A lone tryptophan sits amid the helices that form the binding site on this target, 50S ribosomal protein L22 from a Thermodesulfobacteriota bacterium. Around it lie aliphatic side chains bordered by arginines and lysine. The binder is a 122-residue nanobody, numbered sequentially rather than by an antibody scheme. All structures and effects on binding come from computational prediction, and none is measured.

Target sequence: MAKKNDKPYLLMKAVGALEKHRNLNEKEAFRIATVALQAVGLLRPRTQKLTRWGKILQRRMKISRAKRKRK

Starting design: QVQLVESGGGLVQAGASLRLSCAASGSIFTSGNGFMGWYRQAPGKQRELVAAIHLKYGVINYADSVKGRFTISRDRAKNMVYLQMNSLKPEDTAVYYCNFIEDIFLVGGSSWGQGTQVTVSS

In silico complex, binder last:
């Protein structure tokens, strides 16, 4: 979906985990993930844009994924 | 799951130092994307992240307002995280909280403890 392509990888991973593990629909998962990530400082308040810490954490997640595939 | 207890706050003069401690009860598991953060909330303001440390890789980030004055550190053997606060200013006055984010993929509501009060007078 076009809106999904505009969202940070970190947010999309959190949304997917909520859909799978909490059996939430997409709208509910986005709302819960957004609020939770804002509360812990990974998204900027009132937005779905990453903070500086959010960008650092997302980069480490992508690096770790690439290393696992190399094995 | 993990209970965190903040300590080390107090009333100090501007320019003084304090060291906050965060004790974790239970096991801290690293999922490869977890972190521990220090937050603060001043009266009438939103809680803000002031320092964070990646639990697996040790990468650190600070809010601009505290960079160069605050240092986050971890004692893995004792399950402790610290915040060394130097050159304290009145604007650092707040309740300070630590929080452990074990798995950002299963985020839900957060349970924040009571925190530890830091008051800096001129």
């Amino acid at each position: 979906m076009a809106k999904k392509n505009d969202k940070p990888y970190l947010l999309m991973k959190a949304v997917g985990a909520l859909e799978k593990h909490r059996n939430l629909n997409e709208k509910e998962a986005f709302r819960i993930a957004t609020v939770a990530l804002q509360a812990v400082g990974l998204l900027r308040p009132r937005t779905q844009k990453l903070t500086r810490w959010g960008k650092i954490l997302q980069r480490r997640m992508k690096i770790s994924r690439a290393k696992r595939k190399r094995k | 799951q993990v209970q965190l207890v903040e300590s080390g706050g107090g009333l100090v003069q501007a320019g003084a130092s304090l060291r906050l401690s965060c004790a974790a009860s239970g096991s801290i598991f690293t999922s490869g994307n977890g972190f521990m953060g220090w937050y603060r909330q001043a009266p009438g303001k939103q809680r803000e992240l002031v320092a964070a440390i990646h639990l697996k890789y040790g990468v650190i980030n600070y809010a601009d307002s505290v960079k160069g004055r605050f240092t986050i550190s971890r004692d893995r053997a004792k399950n402790m995280v610290y915040l060394q606060m130097n050159s304290l200013k009145p604007e650092d006055t707040a309740v300070y909280y630590c929080n452990f984010i074990e798995d950002i993929f299963l985020v839900g509501g957060s349970s924040w403890g009571q925190g530890t009060q830091v008051t800096v007078s001129s």

## Variant 1: Gly32Arg and Phe35Tyr

Both changes fall in CDR1, where Gly32 has no steady contact and Phe35 rests against target Leu42, Trp53 and Leu57. With this pair, the binder is predicted to bind less tightly than the starting design.

Arg32 finds no partner. Tyr35 trades target Trp53 and Leu57 for Val40, and binder Tyr39 loses its hydrogen bond to the Val40 backbone. A loosened grip around the tryptophan may explain the loss.

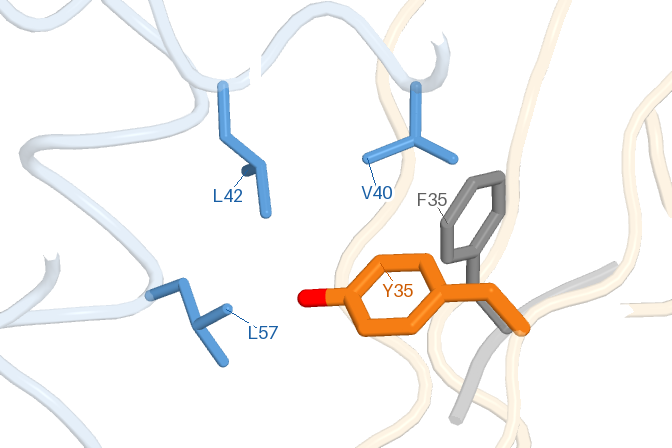
Phe35Tyr beside target Val40, Leu42 and Leu57 (blue), with the old side chain in gray laid onto the new pose and the new one in orange. The close-ups each come from a single predicted structure, whose polar contacts are dashed; some don't hold up in repeat predictions, and the text doesn't count them.

## Variant 2: Tyr57His and Val107Met

Tyr57 in CDR2 lies against target Arg60, and Val107 in CDR3 against target Ala36. Predicted binding deteriorates after these changes.

Met107 keeps its contact, while His57 adds target Leu57, Met61 and a backbone hydrogen bond to Arg60. However, binder Tyr39 comes away from target Val40, and losses like this may outweigh the local gains.

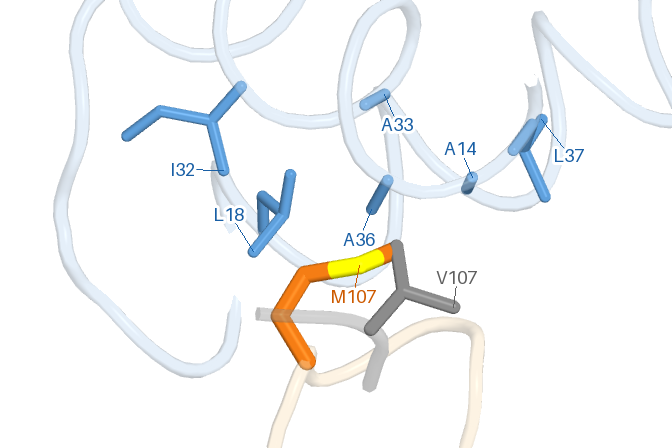
Val107Met among target Leu18, Ile32, Ala36 and Leu37.

## Variant 3: Asn33Arg and Ile101Leu

Asn33 in CDR1 touches target Met61, and Ile101 in CDR3 touches target Val40. Carrying both changes, the binder is expected to bind far worse than the starting design.

No reliable pose emerges. An arginine near a basic surface could be responsible, as could altered branching beside target Val40.

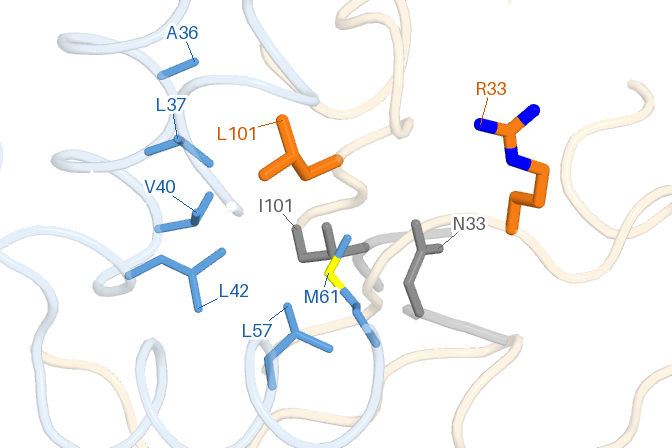
Ile101Leu and Asn33Arg with target Ala36, Val40, Leu42 and Met61.

## Variant 4: Ile60Pro and Ile104Met

Ile60 in CDR2 only grazes target Trp53, whereas Ile104 in CDR3 nestles among target Leu10, Leu42, Leu57 and Met61. Modelled binding under these changes is severely impaired.

Met104 retains only Leu10 and Met61, and binder Tyr39 again leaves target Val40. Pro60 still grazes the tryptophan, but proline lacks a backbone NH and may distort its strand.

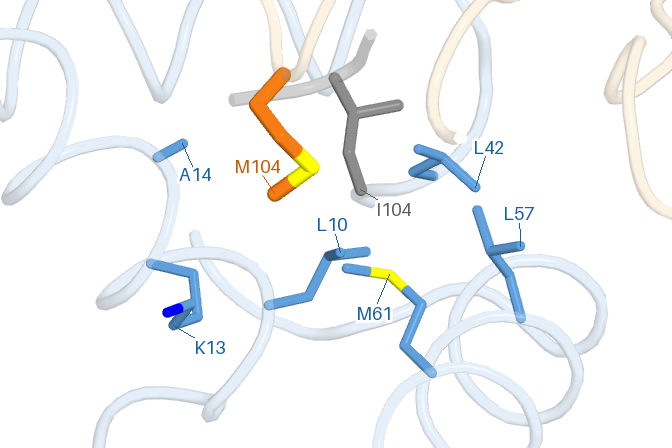
Ile104Met with target Leu10, Leu42, Leu57 and Met61.

## Variant 5: Asn61Gln and Leu106Asn

Asn61 in CDR2 hydrogen-bonds to target Arg52 and also contacts Trp53 and Ile56. Leu106 in CDR3 leans on target His21. The prediction for this pair is a probable loss in affinity.

Gln61 gives up the hydrogen bond and the Ile56 contact, and Asn106 holds nothing steadily. The longer amide may fit poorly, while the polar one likely cannot replace leucine's nonpolar surface.

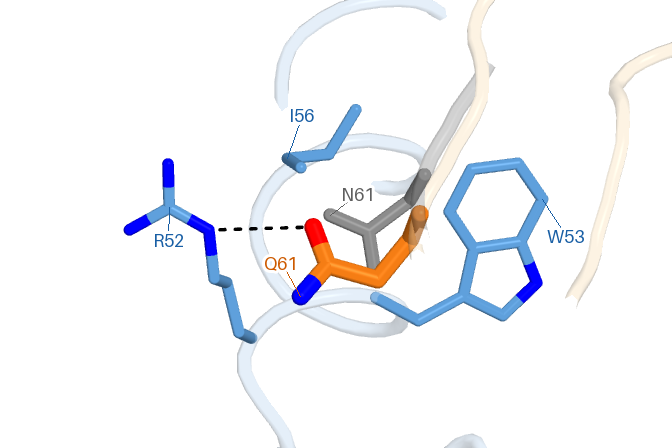
Asn61Gln beside target Arg52, Trp53 and Ile56.

## Variant 6: Tyr57Met and Ile101Tyr

The changes replace binder Tyr57, on target Arg60, and binder Ile101, on target Val40. Their computed effect is to reduce binding sharply.

The binder cannot be placed with confidence. Both variants that replace Ile101 end this way, suggesting a need for its shape, although neither changes it alone.

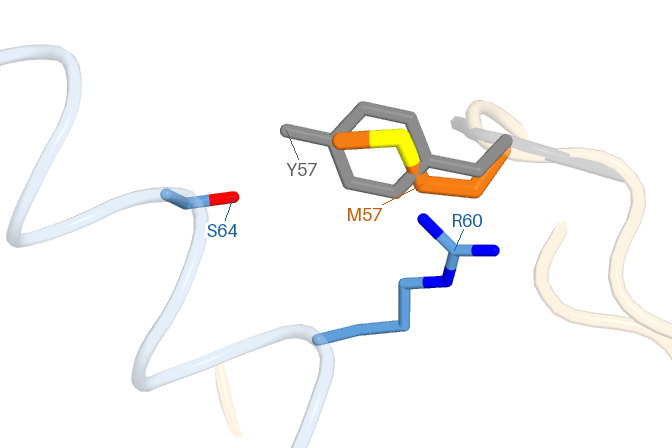
Tyr57Met laid onto the earlier design's pose, near target Arg60 and Ser64.

## Variant 7: Phe35Tyr and His54Met

Binder Phe35 contacts target Leu42, Trp53 and Leu57, while His54 in CDR2 only brushes target Trp53, Leu57 and Arg60. With these changes, the modelled binder appears to bind less tightly.

Met54 settles onto target Trp53 and Leu57, and Tyr35 onto target Val40 and Trp53. Binder Tyr39 loses its hold on Val40, which may cost more than the new packing returns.

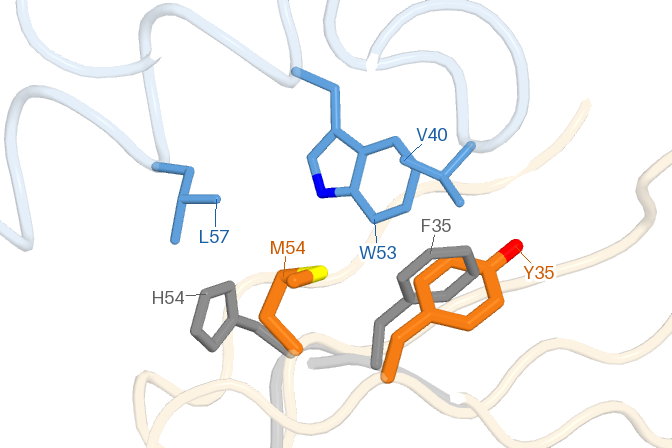
Phe35Tyr and His54Met with target Val40, Trp53 and Leu57, the old binder laid onto the new pose.

## Variant 8: Asn61Trp and Ser110Val

Binder Asn61 sits against target Arg52, Trp53 and Ile56, and Ser110 in CDR3 scarcely reaches target Val40. Predicted binding deteriorates greatly after the two changes.

There is no dependable pose to inspect. An indole may simply be too large for the space that asparagine occupies.

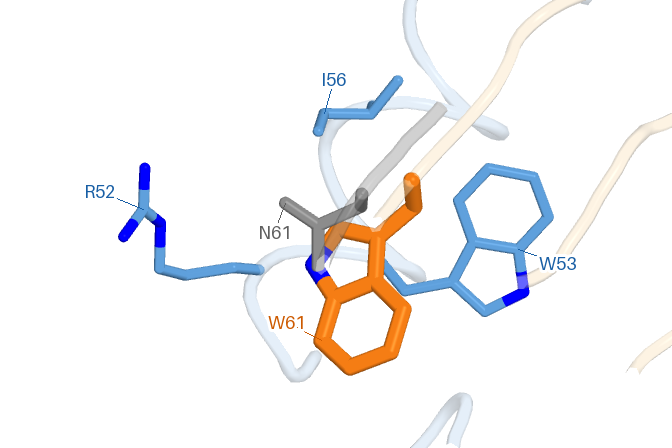
Asn61Trp with target Arg52, Trp53 and Ile56.

## Variant 9: His54Ile and Val107Ala

Binder His54 skims target Trp53, Leu57 and Arg60, and binder Val107 contacts target Ala36. Carrying these changes, the binder is predicted to bind better than the starting design, and it becomes the best design so far.

Ile54 packs against target Trp53 and Leu57, while Ala107 lightly touches target Leu18, Ile32 and Ala36. Binder Tyr57 gains target Leu57 as binder Phe35 releases it, and binder Tyr39 hydrogen-bonds to the backbone of target Ala39. A nonpolar side chain on this hydrophobic patch plausibly helps, though the smaller residue at 107 may also contribute.

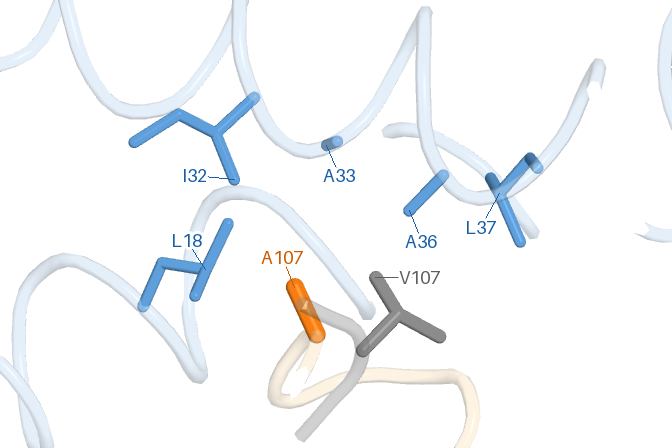
Val107Ala among target Leu18, Ile32, Ala33, Ala36 and Leu37.

## Variant 10: Ile54Phe and Phe105Met

In the new best design, Ile54 covers target Trp53 and Leu57, and Phe105 in CDR3 spans target Leu10, Lys13, Ala14 and Met61. Computed binding under these changes is impaired.

Phe54 loses target Trp53 and Met105 loses target Lys13, so thinner packing at either site could be the cause.

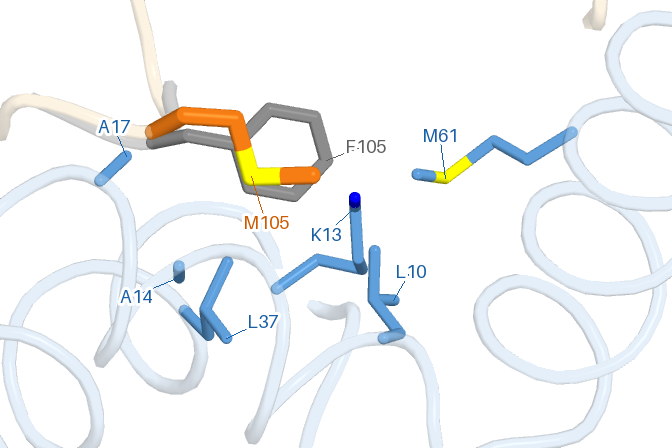
Phe105Met with target Leu10, Lys13, Ala14 and Met61.

## Variant 11: Ile54Phe and Phe105Leu

The same binder residues change again, Ile54 by target Trp53 and Leu57, and Phe105 by target Leu10, Lys13, Ala14 and Met61. The prediction reads as a probable loss in affinity.

Phe54 now reaches target Val40, Leu42, Trp53 and Leu57, but binder Phe35 loses the tryptophan. Leu105 keeps only target Ala14 and Met61. Both Phe54 variants sacrifice a Trp53 contact, hinting that the ring crowds this area.

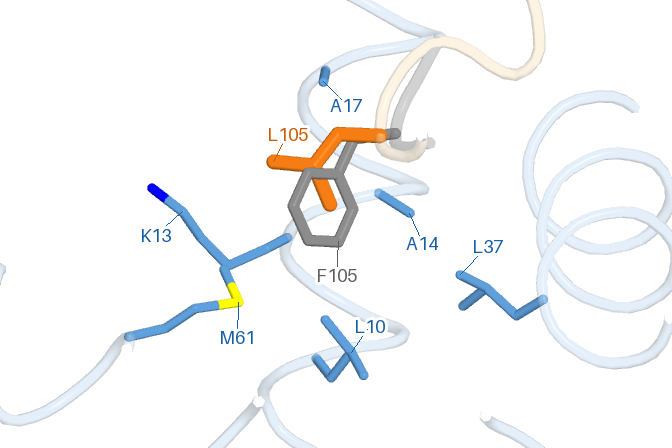
Phe105Leu with target Leu10, Lys13, Ala14 and Met61.

## Variant 12: Val59Ile and Ile104Ala

Val59 in CDR2 contacts target Trp53, Ile56, Leu57 and Arg60. Binder Ile104 by now only grazes target Leu37, Leu42 and Leu57. The modelled effect of changing both is to reduce binding.

The pose shifts, with Ile59 on target Arg60 and Met61 and Ala104 lacking any steady partner. Binder Phe35 and Ile54 both leave target Trp53, a likely source of the loss.

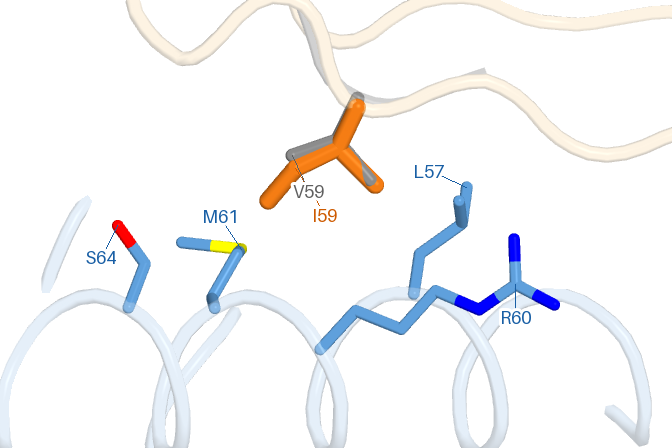
Val59Ile with target Leu57, Arg60, Met61 and Ser64, the old binder laid onto the new pose.

## Variant 13: Asn61Trp and Leu106Ile

Binder Asn61 now rests on target Trp53 alone, and binder Leu106 on target Ala17 and His21. With these changes, the binder is expected to bind far less tightly.

As in the earlier Trp61 variant, no trustworthy pose forms. This strengthens the suspicion about bulk at 61 without clearing Ile106.

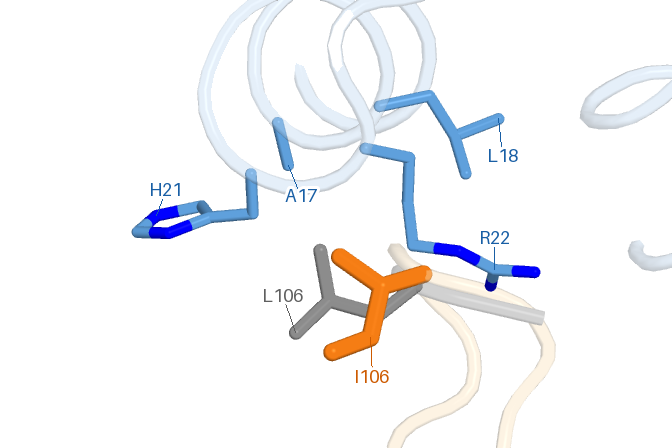
Leu106Ile with target Ala17, Leu18, His21 and Arg22.

## Variant 14: Gly32Arg and Lys56Tyr

Binder Gly32 has no lasting contact, and Lys56 in CDR2 sits near the similarly charged target Arg68. Predicted binding improves after these changes, and both are carried forward.

Tyr56 makes no steady contact, while binder Tyr57 gains target Ser64. Arg32 packs against target Arg68. Removing the lysine may ease repulsion, but Arg32 brings its own positive charge close, so the contacts explain the gain only partly.

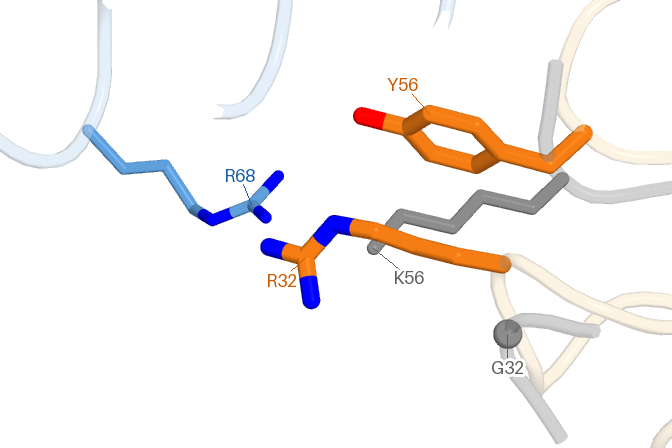
Gly32Arg and Lys56Tyr near target Arg68.

## Variant 15: Phe35Tyr and Phe105Leu

Binder Phe35 now lies on target Val40 and Trp53, and binder Phe105 on target Leu10, Lys13, Ala14 and Met61. Carrying both changes, the binder is computed to bind better than the best design so far, and replaces it.

Tyr35 keeps the same partners, Leu105 holds only target Lys13 and Ala14, and binder Tyr57 loses target Ser64. These contacts do not explain the gain. Each change appears earlier in a losing variant, so the surrounding residues probably matter.

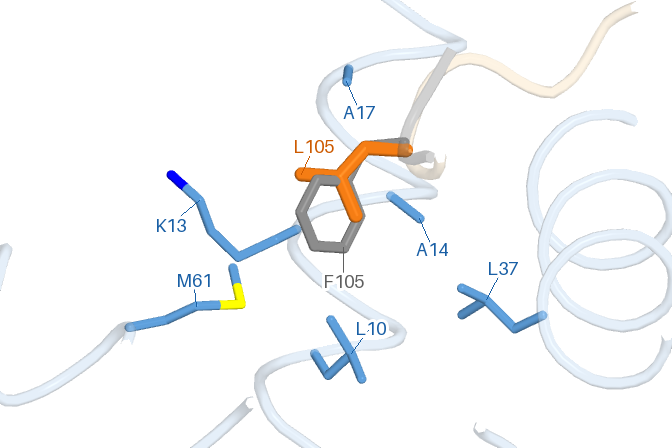
Phe105Leu beside target Leu10, Lys13, Ala14 and Ala17.

## Variant 16: Met36Val and Ser110Asn

Neither Met36 in CDR1 nor Ser110 in CDR3 steadily touches the target. Predicted binding under these changes is essentially preserved, and they are not kept.

The new side chains also stay clear of the target, which fits the neutral result.

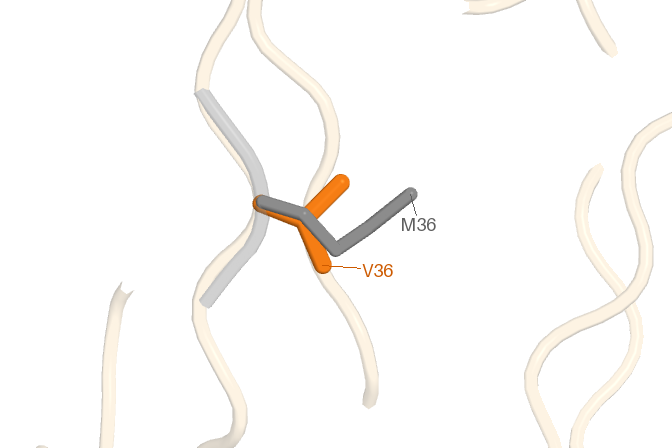
Met36Val, with no target residue close enough to draw.

## The final design

Variant 15 is the overall best, combining Gly32Arg, Phe35Tyr, His54Ile, Lys56Tyr, Phe105Leu and Val107Ala. It is predicted to bind far better than the start, with a confidently modelled interface.

Final sequence: QVQLVESGGGLVQAGASLRLSCAASGSIFTSRNGYMGWYRQAPGKQRELVAAIILYYGVINYADSVKGRFTISRDRAKNMVYLQMNSLKPEDTAVYYCNFIEDILLAGGSSWGQGTQVTVSS

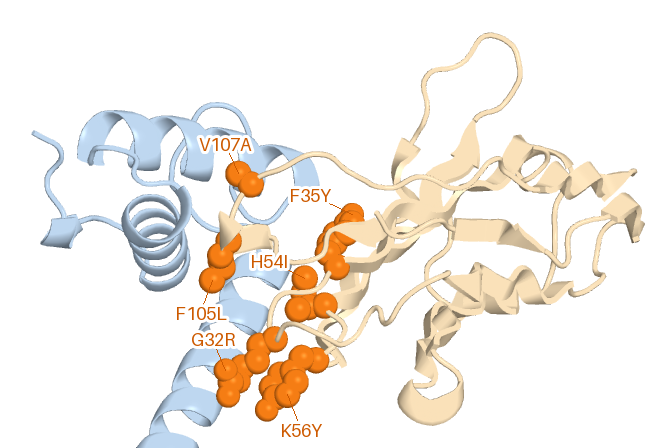
The final complex, with the target pale blue, the binder pale orange and the changed side chains as orange spheres.

## What this target wants

The predictions favor close, largely nonpolar coverage of target Trp53 and Leu57. Binder Tyr35, Ala52, Ile54 and Asn61 surround the tryptophan, with an aromatic ring at 35, a branched aliphatic at 54 and a small amide at 61. Binder Tyr57 and the compact Val59 extend the contact along target Leu57 and Arg60.

In CDR3, leucines at 105 and 106 cover target Lys13, Ala14, Ala17 and His21, next to a small residue at 107. Near target Arg68, the favored combination is arginine at binder position 32 with uncharged tyrosine at 56.

The predictions disfavor variants that enlarge binder Asn61, put phenylalanine at 54 or proline at 60, or replace Ile101, Ile104 or Leu106. Because every change comes paired with another, these preferences apply most firmly to the combinations tried, and a change that loses in one setting can merit another try once its neighbors differ.